User: The target is a DUF4157 domain-containing protein from Cyanobacteriota.

Target sequence: MPLVRSLRQAGYTVLFAKPPVQGAYGATNARKKMVWLAPITVELGIARQALIHEAVHAAQGCPKGKLTTIGWSYGLLPVVEREMKGVLYRNYPHAKHDVEREAFMMQGHPKAFELIAAALKQRCR

Starting minibinder sequence: MRRLDEDFEERAAEFLAAAEEISDPEELEQLAPYFITIILLANRFSEEEALELKRIARRFIEDPSAREEARREFRAFVERLRRQ

The predicted pose of the binder on its target:
Amino acid sequence: MPLVRSLRQAGYTVLFAKPPVQGAYGATNARKKMVWLAPITVELGIARQALIHEAVHAAQGCPKGKLTTIGWSYGLLPVVEREMKGVLYRNYPHAKHDVEREAFMMQGHPKAFELIAAALKQRCR
Amino acid sequence: MRRLDEDFEERAAEFLAAAEEISDPEELEQLAPYFITIILLANRFSEEEALELKRIARRFIEDPSAREEARREFRAFVERLRRQ
């Protein structure tokens, strides 16, 4: 997986194991530079999307471990936008909406790998 | 009663209706993994439940002639979750 190599080159330990958060499919600890990807995501067919989501957080957390948005934009289908807004509203505190929205948006971005890999290289130095 | 988002069934039905309106199969194929990811993250399904939902969604996407049956399977899935 090319994005895994980019994460490791940025100093992240990538674990293919259940995240420390119950029920989560992935997790990022930017301060400790750790990323988890739950093995079941492969069988679910969402491993790529889950990895993209966590890799965005990995890049957002460079260099100091505090997540800040990178500033990407991409037009998603209206039904996807509506679902994403609902997920954010129900499951995330308002202060985290921007960083989470960016991570969800990148899951559907056709150049997600290239953009995330570049951001990791630029920011995690 | 198990905690589901109050509007989960309604919002999933809206998604399926919107997906049915999409005539471009390439656009439709881009939706399923993304929508599955959002739903799975939002509702914290067990692994077994997540695999069942994925199967139903893929059937809806991959076989237009089975969409009515896939909708019935989805409703039955929701009914089981509400009874837990």

Expert: All structures and changes in binding here come from prediction, not measurement.

User: What does I38L do in the binder's second helix?

Expert: Predicted binding is stronger, and the substitution is kept. The starting design has no reliable placement on the target, whereas Leu38 settles against target Glu83 and Phe104. Leucine branches farther from the backbone than isoleucine, which may suit both the helix and this surface.

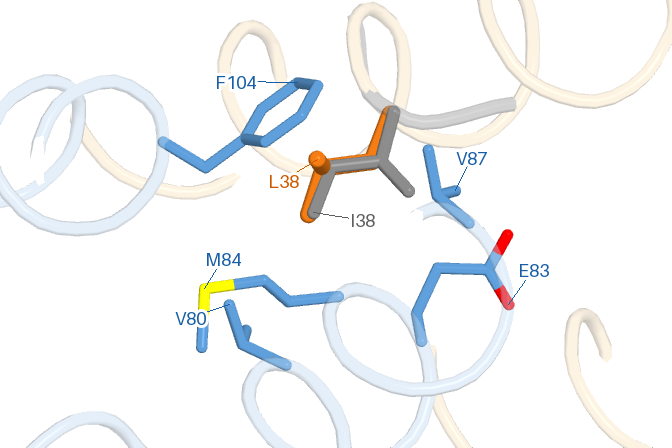
I38L with target Val80, Glu83, Met84, Val87 and Phe104, showing the old side chain in gray, the new in orange and target residues in blue. In every panel, a dashed line is a polar contact in that particular model; the description keeps to bonds found in a majority of the models.

User: What about adding A42G, farther along that helix?

Expert: The predicted effect is strongly positive, so this becomes the best design so far. Ala42 grazes target Glu83, Val87, Arg90 and Asn91, while glycine brushes only Asn91. Binder Phe15 gains packing on target Val80 and Glu83, and binder Arg11 moves away from the like charge of target Arg82. Removing the methyl group may let the binder seat better.

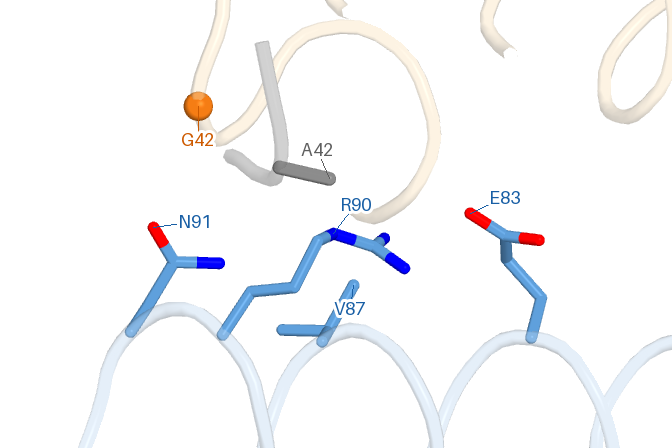
A42G with target Glu83, Val87, Arg90 and Asn91.

User: And K54F, in the third helix?

Expert: Predicted binding is weaker, so Lys54 stays. Both side chains rest on target Leu44, and phenylalanine also reaches Gly45. That added contact does not explain the decline.

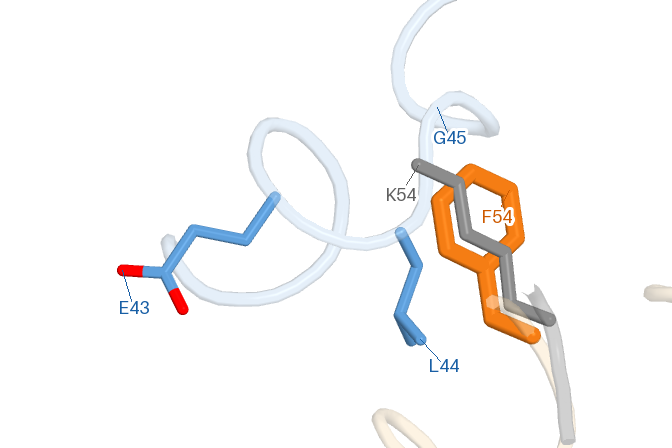
K54F beside target Glu43, Leu44 and Gly45.

User: How does I36T fare in the second helix?

Expert: It has a large negative predicted effect and is dropped. Threonine still touches target Ile46, but a smaller, more polar side chain probably covers it less well. Binder Tyr34 and Thr37 also lose their hydrogen bonds to the target's Phe104 backbone and Gln107, respectively.

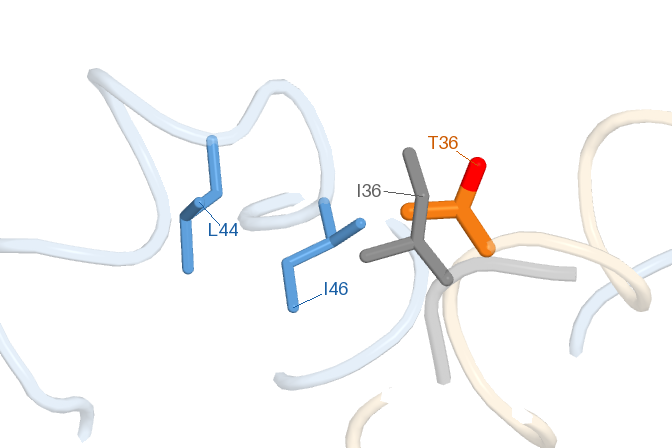
I36T with target Leu44 and Ile46.

User: What happens with L51E in the third helix?

Expert: Predicted binding is far weaker. Leu51 lies against target Glu43 and Leu44, and with glutamate no dependable bound arrangement emerges. The likely cost is lost hydrophobic packing plus a negative charge beside Glu43. Leucine stays.

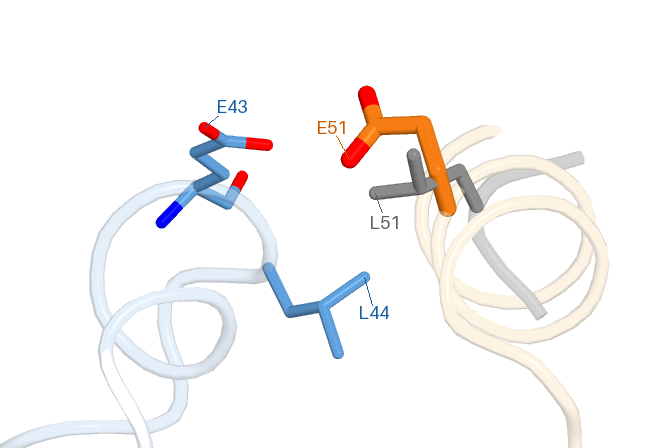
L51E near target Glu43 and Leu44.

User: What does K54M give?

Expert: The predicted effect is negative, so lysine remains. Methionine keeps the contact with target Leu44, but binder Arg11 and Phe15 lose packing while Phe35 and Leu41 gain some. Lysine's charged tip may offer something that neither hydrophobic replacement supplies.

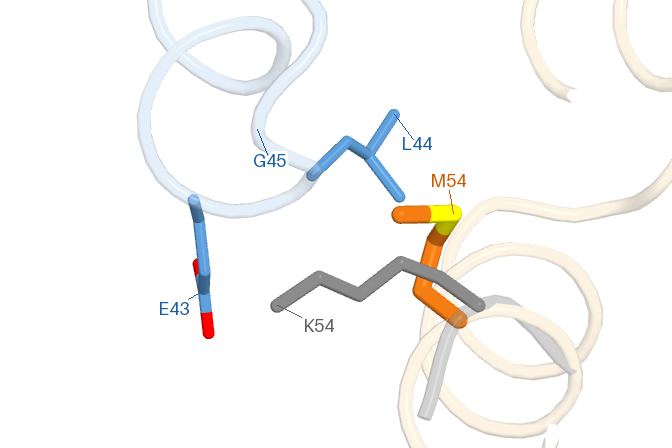
K54M with target Glu43, Leu44 and Gly45.

User: And L51S+K54L together?

Expert: This variant is predicted to bind far more weakly and is set aside. Both original residues touch target Leu44, and without them the binder's placement becomes uncertain. Losing Leu51 plausibly matters, as with L51E, but the two substitutions cannot be separated here.

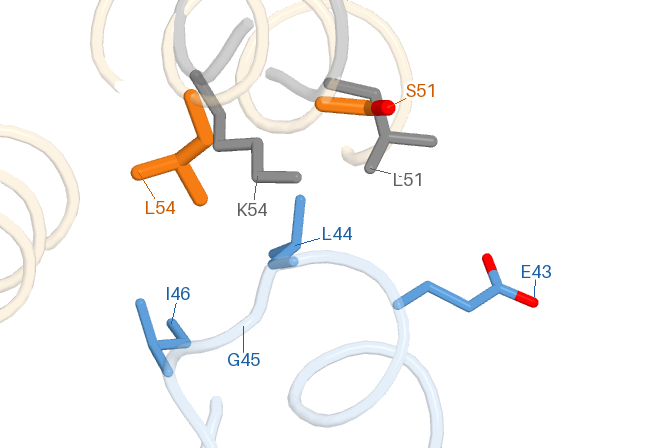
L51S+K54L with target Glu43, Leu44, Gly45 and Ile46.

User: What about E27L, early in the second helix?

Expert: Predicted binding weakens, so Glu27 stays. Glutamate leans on target Leu77, whereas leucine finds no lasting partner, and binder Arg11 and Phe15 lose packing. A nearby hydrophobic residue does not guarantee that a new leucine will meet it.

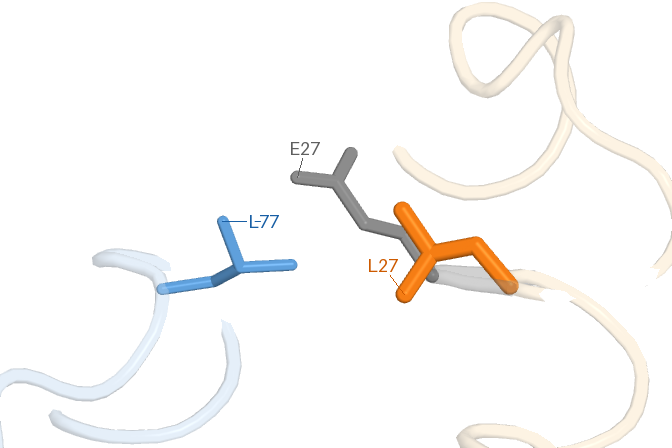
E27L beside target Leu77.

User: How does P33E do in the same helix?

Expert: Its predicted effect is negative, and it is dropped. Pro33 rests on target Gln49, while glutamate hydrogen-bonds to that residue and forms a salt bridge with target Arg48. However, binder Tyr34 loses its hold on target Gln107 and the Phe104 backbone, and binder Ile36 leaves target Ile46. These losses may outweigh the new polar pairs.

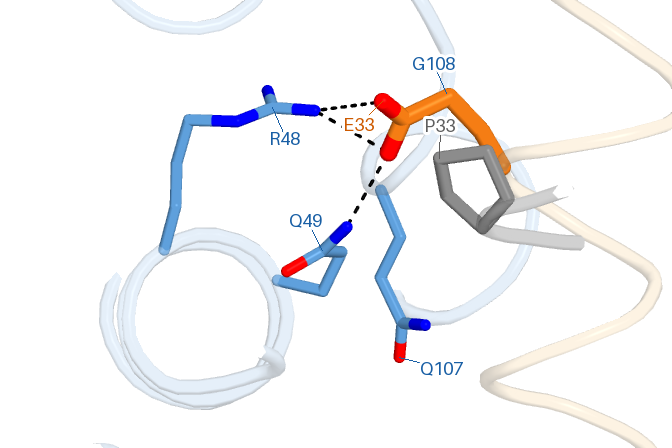
P33E with target Arg48, Gln49, Gln107 and Gly108, the old binder overlaid on the new pose.

User: And nearby L31K?

Expert: Weaker binding is predicted, so Leu31 remains. Leucine skims target Leu77, Val79 and Val80, a nonpolar patch that probably suits a charge poorly. Lysine makes no stable contact, and binder Glu27 and Pro33 lose packing too.

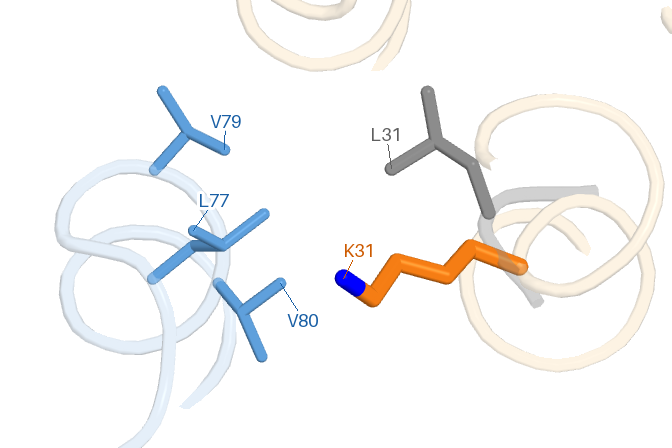
L31K with target Leu77, Val79 and Val80.

User: What comes of Q30N+I36L, both in the second helix?

Expert: Predicted binding is stronger, making this the best design so far. Gln30 only brushes target Gly108, whereas Asn30 hydrogen-bonds to target Arg48. Leu36 preserves the hydrophobic contact with target Ile46. Either substitution, or both, could be responsible.

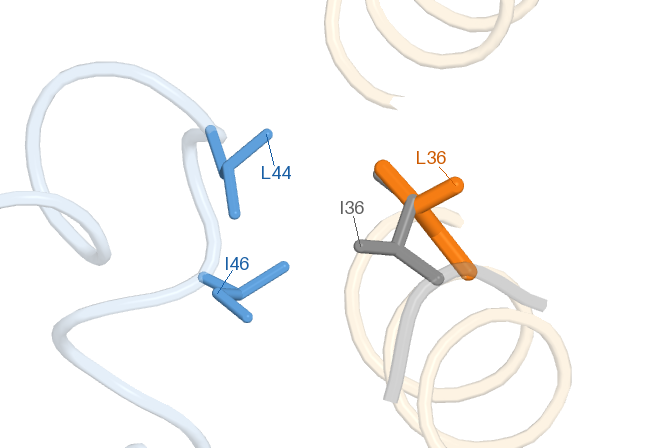
I36L with target Leu44 and Ile46.

User: What about F35R in that helix?

Expert: The predicted effect is strongly negative, so Phe35 stays. Its ring lies against target Glu83. Arginine instead meets target Val80 and forms no salt bridge with Glu83, so its charge may be poorly compensated beside a nonpolar surface.

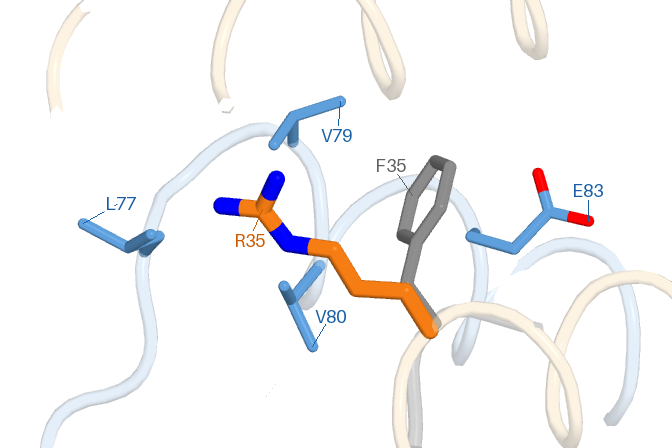
F35R with target Leu77, Val79, Val80 and Glu83.

User: And L41F, toward the end of the helix?

Expert: Predicted binding strengthens, and the substitution is carried forward. Leu41 touches target Tyr25 and Phe104, and phenylalanine keeps both while reaching target His53. The larger ring seems to fit this aromatic cluster better. Binder Phe35 and Ile39 also gain packing, although Glu14 and Phe15 lose some.

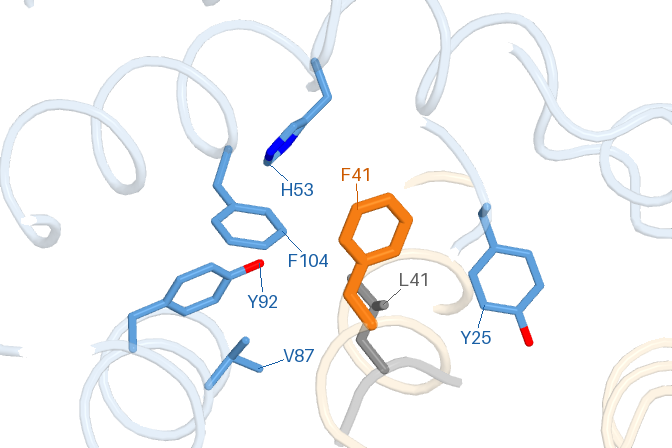
L41F among target Tyr25, His53, Val87, Tyr92 and Phe104.

User: What does F35Y do?

Expert: Predicted binding is about the same, so it is not adopted. Phe35 now contacts target Val79, Val80 and Glu83. Tyrosine stays on Glu83 and adds a hydrogen bond to it but gives up the valines, apparently an even trade.

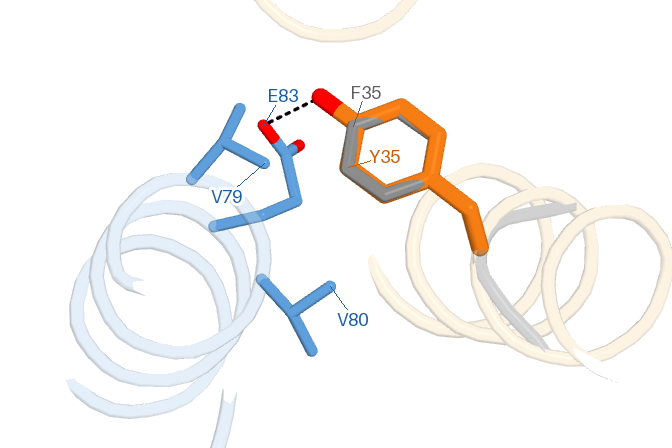
F35Y with target Val79, Val80 and Glu83.

User: How about F45I, in the loop after the second helix?

Expert: Predicted binding is much weaker, and Phe45 stays. Either residue only grazes target Tyr25, so direct contacts do not explain this. Binder Phe35 and Ile39 lose packing, suggesting that the ring may help position the second helix.

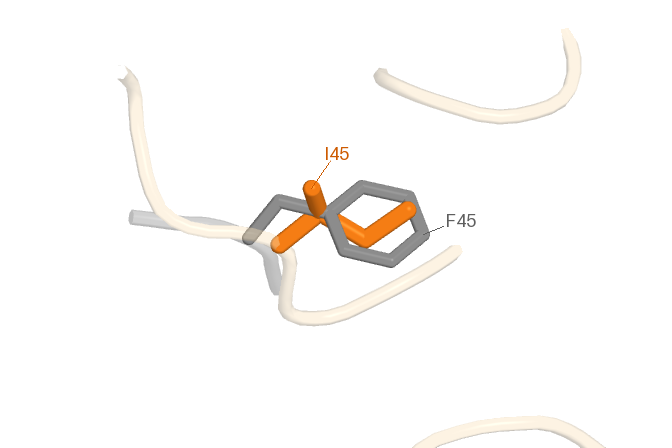
F45I, with no target residue close enough to draw.

User: And F35Y+N43H?

Expert: The predicted effect is roughly neutral, and neither is kept. Tyr35 again trades the target valines for a hydrogen bond to Glu83. In the binder's loop, Asn43 has no consistent partner, and histidine only skims target Glu83 and Arg90, apparently adding little.

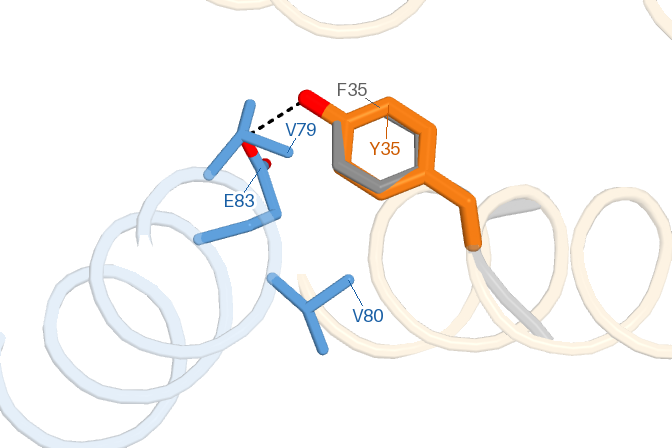
F35Y beside target Val79, Val80 and Glu83.

User: What does T37S do in the second helix?

Expert: Predicted binding is essentially unchanged, so Thr37 remains. Serine keeps threonine's contact with target Gln49, touches target Ile46 and hydrogen-bonds to target Gln107. Packing lost at binder Pro33, Leu38 and Ile39 may offset those gains.

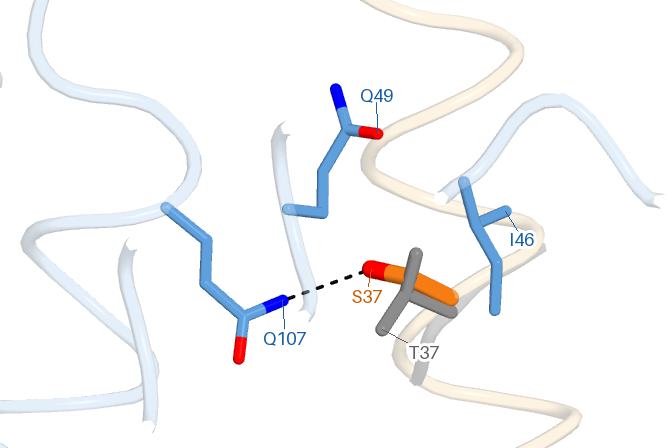
T37S with target Ile46, Gln49 and Gln107.

User: Which design is best overall?

Expert: The one carrying Q30N+I36L+L38's original substitution I38L+L41F+A42G. Its predicted binding is far stronger than the starting design's, and its interface is modelled with confidence.

Its sequence: MRRLDEDFEERAAEFLAAAEEISDPEELENLAPYFLTLILFGNRFSEEEALELKRIARRFIEDPSAREEARREFRAFVERLRRQ

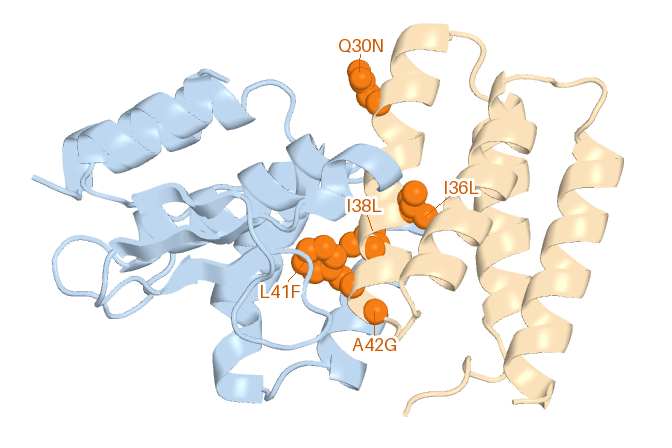
The whole final complex, with the target pale blue, the binder pale orange and side chains that differ from the start as orange spheres.

User: What does this target want from a binder?

Expert: The predictions favor a largely hydrophobic second helix. Binder Leu38 sits on target Glu83, Met84 and Phe104, and binder Phe41 joins target Tyr25, His53 and Phe104. Position 35 suits an aromatic ring near target Glu83, position 36 a leucine or isoleucine against target Ile46, and position 42 glycine over alanine. Binder Tyr34 hydrogen-bonds to the target's Phe104 backbone, while position 37 accepts threonine or serine.

On the flanks, they favor binder Leu51 and Lys54 against target Glu43 and Leu44, with Phe45 retained in the binder's loop. The final model also has salt bridges, though no variant tests them directly: binder Asp5 to target Arg90, binder Asp7 and Glu14 to target Arg82, and binder Arg11 to target Glu83.

The predictions disfavor the charges tried at binder positions 31, 33, 35 and 51, threonine at 36, and hydrophobic replacements at 27 and 54. Added hydrogen bonds bring no predicted gain in the variants at 33, 35 and 37, where existing packing is lost in exchange.